Designing a minibinder against a bacterial cupin barrel

The binder covers a largely nonpolar face of the target's β-sheet, an exposed strand at the sheet's edge, and the loops around them. The target is a bacterial Cupin 2 conserved barrel domain-containing protein. The starting minibinder, 85 residues long, lays its first and third helices across the face and pairs a short strand of its own with the edge.

Target sequence: MKKTGRNALTLARGNDLTVVLMALKDQAMLHEHTAPGPITVTVLSGHVEFSTATESEPLRLRIGDAAVCAAHLPHWVKALEDSAFLLMIGGRAE

Starting binder sequence: MSEEQKEFFRKLKKIFIKMFKEAVEEMPNPKQRKIGESMIKILEKIDDDNAEALGGAMRAIMNFLVAEMKEQGKDVFKFRFDLNQ

Backbone model:
Amino acid sequence: MKKTGRNALTLARGNDLTVVLMALKDQAMLHEHTAPGPITVTVLSGHVEFSTATESEPLRLRIGDAAVCAAHLPHWVKALEDSAFLLMIGGRAE
Amino acid sequence: MSEEQKEFFRKLKKIFIKMFKEAVEEMPNPKQRKIGESMIKILEKIDDDNAEALGGAMRAIMNFLVAEMKEQGKDVFKFRFDLNQ
């Protein structure tokens, strides 16, 4: 989190599921990514904006919120405060 | 598989089931809700430490949810679930 305010820890990596724990400092971003399969974002703490290339407005997610996103859809995340979320990808991520 | 990995997948499975049940309950089409419920029941029966089968079932359920939301004109959707239950 020091230089970019972003840390990622891969918790599982298989052919059908990849699970990553993401931590973002206030105002930090997970820059635009795509995934080979569907994605879920589950907020564990904090408050984030989840944005995609096809939606005009970001989703605001806090603890107890989740989002599901289609495969290959460009997406990015901005933290509105120090945040942690679980990113689950249906498929093997690089 | 280590005991730590088994416990991780057990916890992941519980979170996934809670999350997917809520997502399925929000589907507008009752026939598709029943299909989603059946897929979740299949996931519930997979051994908690069978990472490959769990991953495959979770991927299938996520694909099902995305397909149903695309029928409603959406590529992404938000829902709430009780993380502490």

Every structure and outcome here comes from computation, not from experiment. Each design is made from the current lead, initially the starting binder, and compared with it. Edits are always in the binder, and they carry forward only when a design takes the lead.

1. What happens with Val76 to Tyr and Phe81 to His? Val76, on the binder's strand, nestles among target Phe50, Thr52, Glu55, Leu59 and Cys69; Phe81, in the following loop, covers target Thr42, Gly64 and Ala66. Prediction: computed binding goes down. Tyr76 hydrogen-bonds to the backbone of target Glu57 but leaves Cys69, while His81 keeps only target Gly64. Lost nonpolar packing may outweigh the new bond, though neither edit is tested alone.

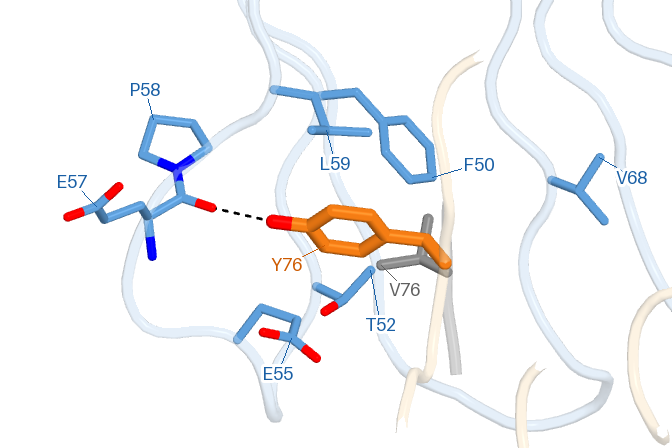
Val76 to Tyr near target Phe50, Thr52, Glu57 and Leu59, with the old side chain gray, the new one orange and target residues blue. Only one of the repeated predictions is pictured each time, with dashes for its possible hydrogen bonds; only those that persist from model to model count as bonds in the text.

2. Does Leu12 to Ile make a difference? Leu12, in the first helix, rests against target Val19 and Met88. Prediction: computed binding is essentially unchanged, and the current lead stays. Ile12 keeps target Val19 and trades Met88 for Leu86, suggesting that this greasy patch accepts either branching pattern.

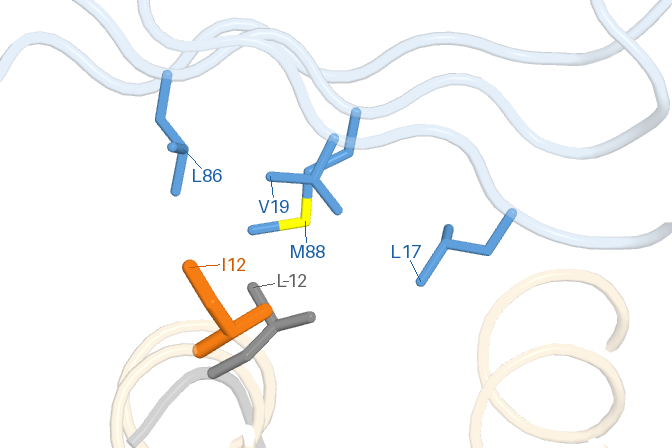
Leu12 to Ile beside target Val19, Leu86 and Met88.

3. How do Val76 to Asp and Arg80 to Ile fare? On the binder's strand, Val76 sits against target Phe50 and Leu59, while Arg80 forms a salt bridge with target Asp65 and bonds to the backbone of Ile63. Prediction: the pair is strongly disfavored by the calculation. The binder cannot be placed reliably, so its new contacts are unknown. Burying a carboxylate near target Glu55 and removing a salt bridge could both be costly.

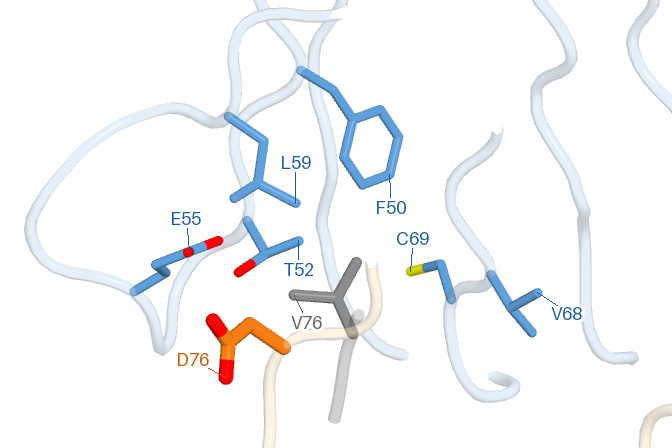
Val76 to Asp with target Phe50, Glu55 and Leu59.

4. What follows from Leu12 to Lys and Phe77 to Ile? Leu12 touches target Val19 and Met88; Phe77, on the strand, pairs through its backbone with target Val68. Prediction: the modelled interaction gets weaker. The binder shifts, Lys12 only grazes target Leu9, and binder Phe8 loses target Leu11 and Val19. Ile77 keeps the backbone bond and adds packing against target Val68. A charge facing the nonpolar sheet is a plausible cause, but it is not isolated.

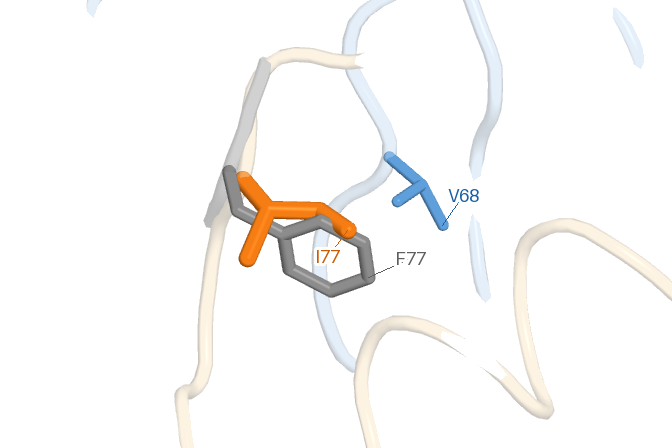
Phe77 to Ile beside target Val68.

5. What about Glu52 to Gln with Leu83 to Asp? Glu52, in the third helix, has no lasting partner on the target, and Leu83, in the tail, leans on target Ile63. Prediction: the edits are expected to hurt. Gln52 just brushes target Asp16, and Asp83 makes no stable contact. The design appears to give up a hydrophobic contact for little return.

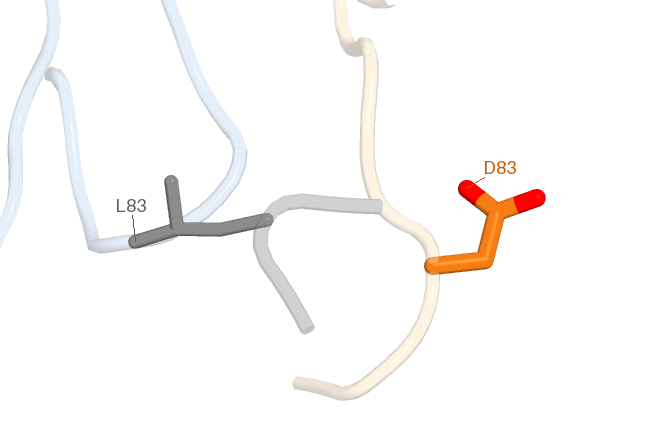
Leu83 to Asp, with the old binder overlaid on the new pose and no target residue near enough to draw.

6. How does Phe81 to Trp play out? Phe81 lies over target Thr42, Gly64 and Ala66 and shares a backbone hydrogen bond with that glycine. Prediction: computed binding drops. Trp81 retains target Thr42 and Gly64 and bonds to the backbone of Asp65, but loses Ala66. The larger ring probably fits this spot less well, and an extra hydrogen bond need not compensate.

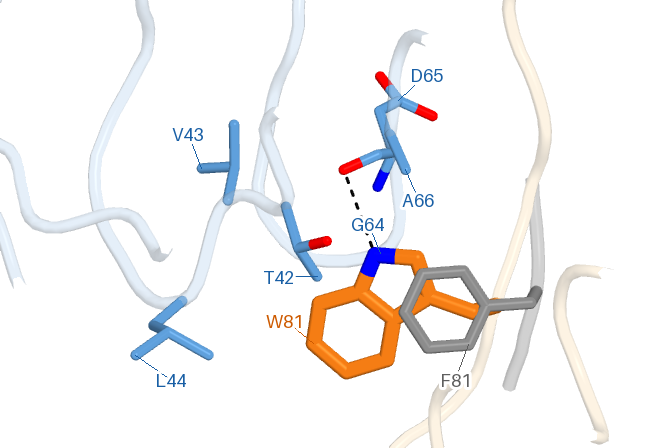
Phe81 to Trp among target Thr42, Gly64, Asp65 and Ala66.

7. What do Leu12 to Trp and Val76 to Phe do together? Leu12 meets target Val19 and Met88, and Val76 occupies the niche around target Phe50 and Leu59. Prediction: the calculation disfavors them. Both positions keep their partners, and Trp12 adds target Leu86, so the contacts do not explain the decline. Crowding by the larger rings is one possibility.

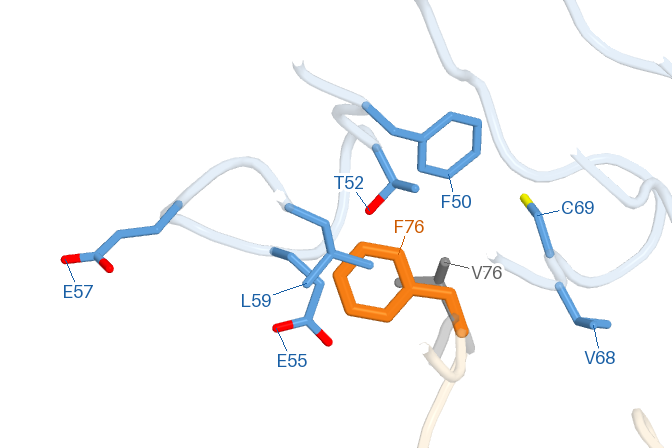
Val76 to Phe among target Phe50, Thr52, Leu59 and Cys69.

8. Where does Arg59 to Met take the design? Arg59, in the third helix, makes a salt bridge with target Asp16, bonds to the backbone of Asn15, and lies along Gly90 and Gly91. Prediction: the modelled interaction weakens. Met59 still touches target Asp16 and Gly90 but makes neither polar bond. These target loops seem to prefer a side chain that can donate hydrogen bonds.

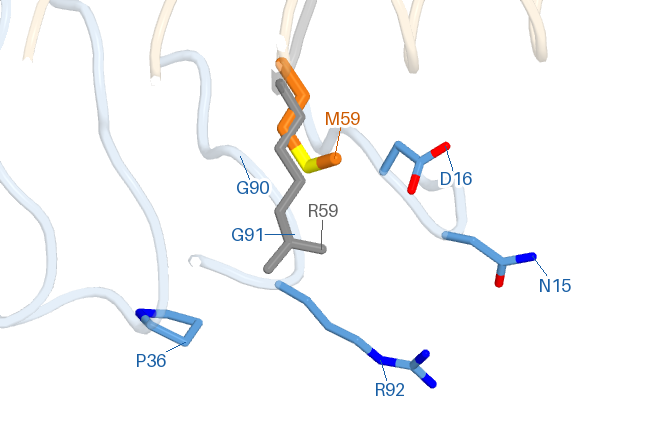
Arg59 to Met near target Asn15, Asp16, Gly90 and Gly91.

9. What is the effect of Phe79 to Leu? Phe79, on the strand, pairs with the backbone of target Ala66 and contacts both Ala66 and Val68. Prediction: computed binding holds about level, so the edit is not kept. Leu79 preserves the backbone bond and the contact with target Val68, which apparently suffice here without an aromatic ring.

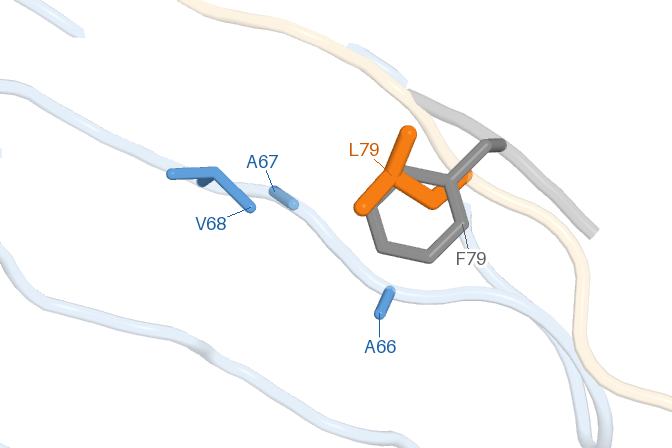
Phe79 to Leu beside target Ala66, Ala67 and Val68.

10. How does the interface respond to Met62 to Phe? Met62 extends from the third helix onto target Pro38 and Thr40. Prediction: computed binding falls sharply. No dependable arrangement of the complex emerges, leaving no contacts to interpret. Perhaps a rigid ring cannot fit where flexible methionine does.

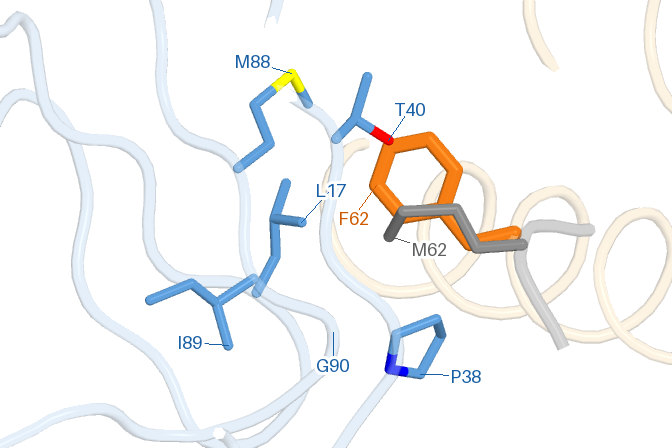
Met62 to Phe with target Pro38, Thr40 and Met88.

11. What comes of Ile15 to Phe and Leu65 to Ile? Ile15, in the first helix, has no consistent target contact; Leu65, in the third, touches target Val68. Prediction: the modelled interaction gets stronger, and this becomes the current lead with both edits. Phe15 reaches target Thr42 and Leu86, while Ile65 keeps target Val68. Binder Met19 and Phe20 also gain target Thr42 and Val68, respectively. Filling unused space over the sheet is a likely reason, although the two edits cannot be separated.

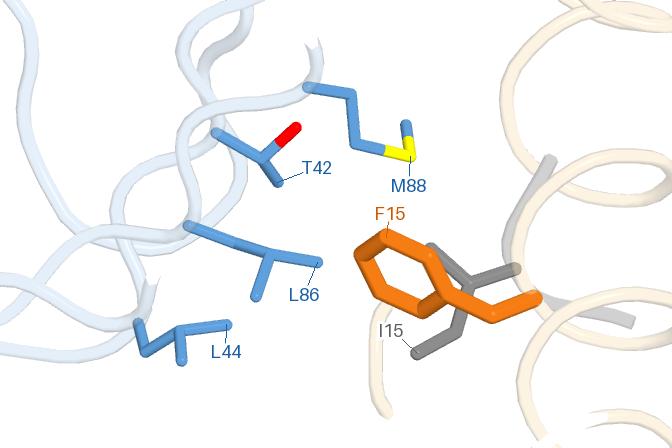
Ile15 to Phe near target Thr42, Leu44, Leu86 and Met88.

12. How do Phe16 to Arg and Phe79 to Tyr compare with that lead? Phe16, in the first helix, rests on target Met88, and Phe79 lies against target Ala66 and Val68. Prediction: they are expected to hurt badly. Arg16 hydrogen-bonds to target Thr40 and Thr42, but binder Phe15 loses target Leu86. Tyr79 keeps its backbone bond to target Ala66 while losing the packing there. Pulling charged or polar groups out of water may cost more than the new bonds repay.

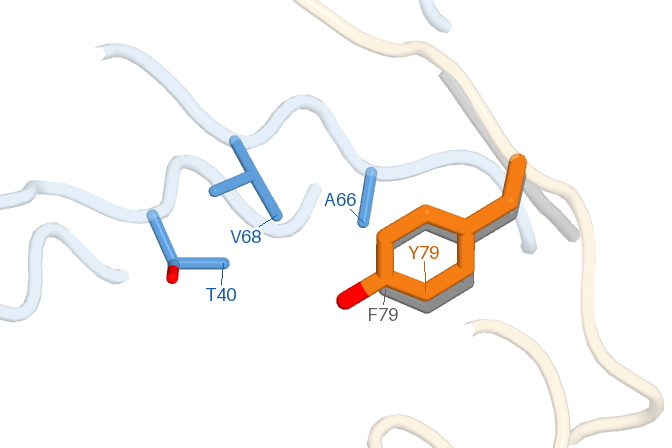
Phe79 to Tyr beside target Thr40, Ala66 and Val68.

13. What if the edits are Phe77 to Trp and Phe81 to Lys? Phe77 pairs with the backbone of target Val68; Phe81 pairs with that of target Gly64 and covers Thr42 and Ala66. Prediction: the modelled interaction gets much weaker. Trp77 maintains its backbone bond, whereas Lys81 has no lasting hold on the target. Release of this loop is the likelier cause, in line with the earlier replacements of Phe81, though Trp77 may contribute.

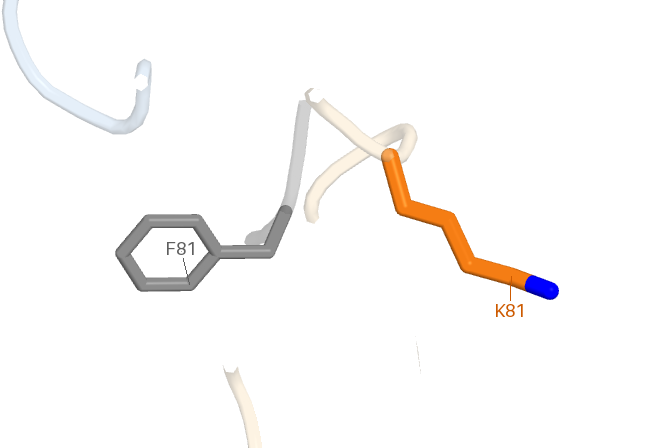
Phe81 to Lys, with the old binder superimposed on the new pose and no target residue within drawing range.

14. What does Arg59 to His bring? In the current lead, Arg59 forms a salt bridge with target Asp16 and bonds to the backbone of target Gly90. Prediction: computed binding goes up, and His59 joins the current lead. It hydrogen-bonds to both the side chain and the backbone of target Asp16 and fits against Pro38 and Gly90. Taken with the methionine result, this suggests that well-placed polar bonds to the aspartate matter more than a full positive charge.

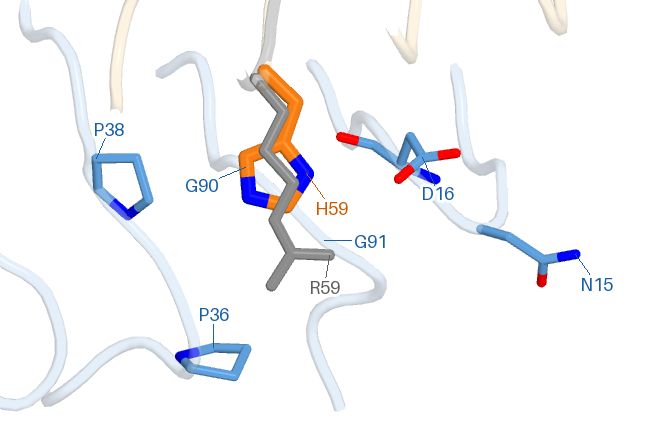
Arg59 to His among target Asp16, Pro38 and Gly90.

15. How do Val66 to Ile and Lys78 to Ala turn out? Val66, in the third helix, touches target Ala70. Lys78, on the strand, stretches over target Leu59 and Leu61, bonds to the backbone of Arg60 and forms a salt bridge with Asp65. Prediction: the calculation heavily disfavors the pair. Ile66 adds target Pro38, Val68 and Cys69, but Ala78 retains only target Leu59. Losing lysine's combination of packing and charge probably matters, though crowding by Ile66 cannot be excluded.

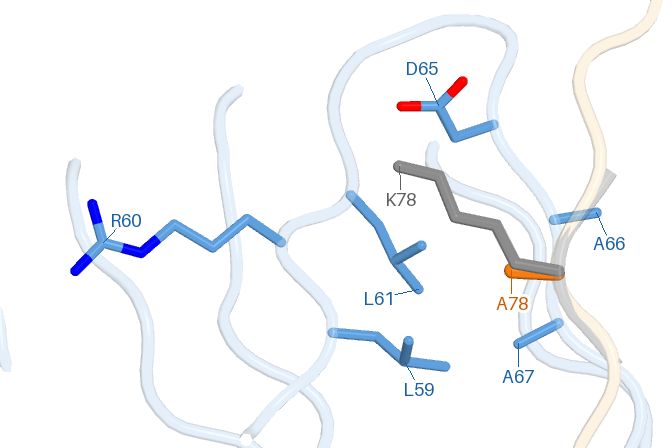
Lys78 to Ala near target Leu59, Arg60, Leu61 and Asp65.

16. What results from His59 to Gln and Arg80 to Asn? His59 hydrogen-bonds to target Asp16, while Arg80 pairs its charge with target Asp65 and bonds to the backbone of Ile63. Prediction: computed binding goes down steeply. Gln59 leaves target Asp16 and Pro38 and bonds to the backbone of Gly91. Asn80 hydrogen-bonds to target Gly64 and Asp65 without a salt bridge. A looser grip on either aspartate, or both, could account for the drop.

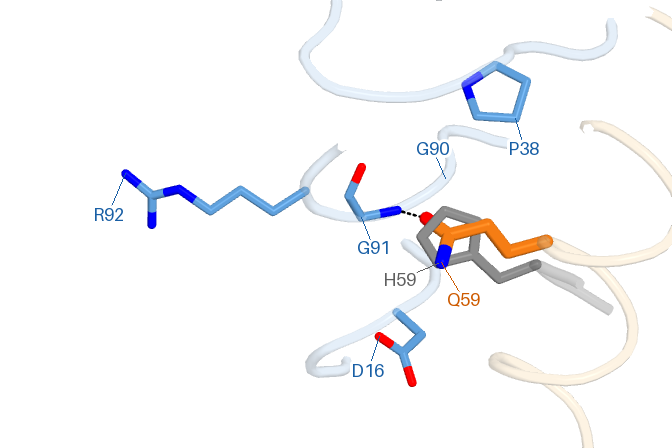
His59 to Gln near target Asp16, Pro38, Gly90 and Gly91.

17. Does Phe79 to Val change things? Phe79 now rests on target Ala66 and pairs with its backbone. Prediction: the modelled interaction becomes far weaker. Val79 keeps only the backbone bond, and binder Phe8, Met19 and Phe20 lose contacts on the sheet, although binder Phe15 and Met62 gain some. Since leucine was tolerated in an earlier lead, valine may simply be too short to reach the target.

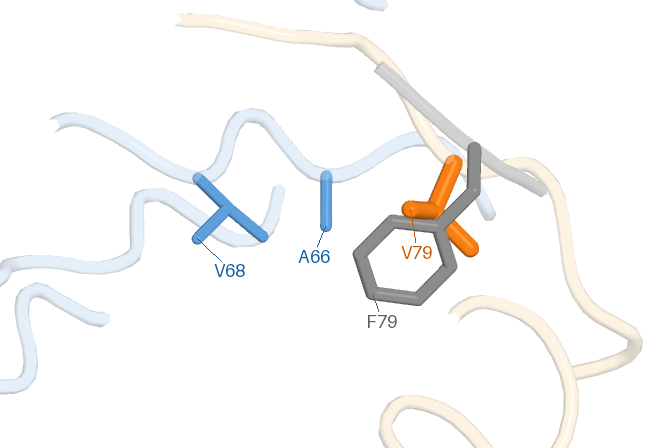
Phe79 to Val beside target Ala66 and Val68.

18. What happens with Phe16 to Ser and Leu83 to Ile? Phe16 contacts target Met88, and Leu83 contacts target Ile63. Prediction: the pair is favored by the calculation, and both edits enter the current lead. Ser16 only skims target Met88, which binder Phe15 now reaches, and Ile83 moves to target Leu44. Binder Phe8 and Leu12 gain contacts while binder Met19 and Phe20 lose some. A small residue may let the helix settle differently, or the tail may find a better seat; neither edit can be credited alone.

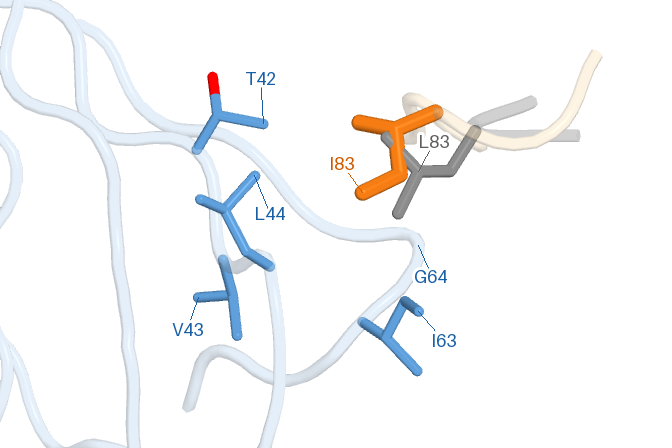
Leu83 to Ile near target Thr42, Leu44 and Ile63.

Design 18 is the best overall, carrying Ile15 to Phe, Phe16 to Ser, Arg59 to His, Leu65 to Ile and Leu83 to Ile. Its computed binding is far stronger than that of the starting binder, and its interface is predicted with confidence.

Final binder sequence: MSEEQKEFFRKLKKFSIKMFKEAVEEMPNPKQRKIGESMIKILEKIDDDNAEALGGAMHAIMNFIVAEMKEQGKDVFKFRFDINQ

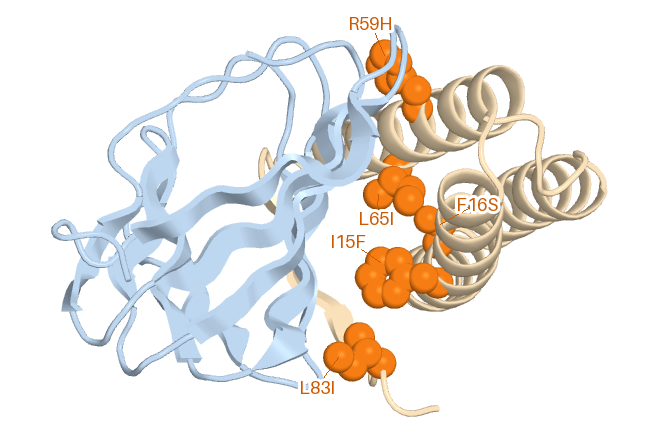
The whole final complex, with the target pale blue, the binder pale orange and side chains that differ from the start as orange spheres.

Across the target's sheet, the predictions favor fitted nonpolar side chains: Leu or Ile at binder position 12 near target Val19, and flexible Met62 against target Pro38 and Thr40. Binder Phe15, over target Thr42, Leu86 and Met88, is favored together with binder Ile65, as is a small Ser16 together with a hydrophobic Ile83.

Along the target's edge, they favor backbone pairing supported by the binder's side chains: compact Val76, Phe or a residue with leucine's reach at 79, and Phe81. The target's aspartates are best served by polar partners, with binder His59 hydrogen-bonding to Asp16 and the binder's positively charged Lys78 and Arg80 retained near Asp65.

The predictions disfavor a bulky ring at binder position 62, Met at 59, Val at 79 and Trp at 81. With less certainty, because the edits came in pairs, they also argue against aromatic rings at 76 and against charges at 12, 16, 76, 81 or 83. Added contacts and hydrogen bonds do not by themselves raise computed binding; the favored designs keep the strand's packing and a polar hold on target Asp16.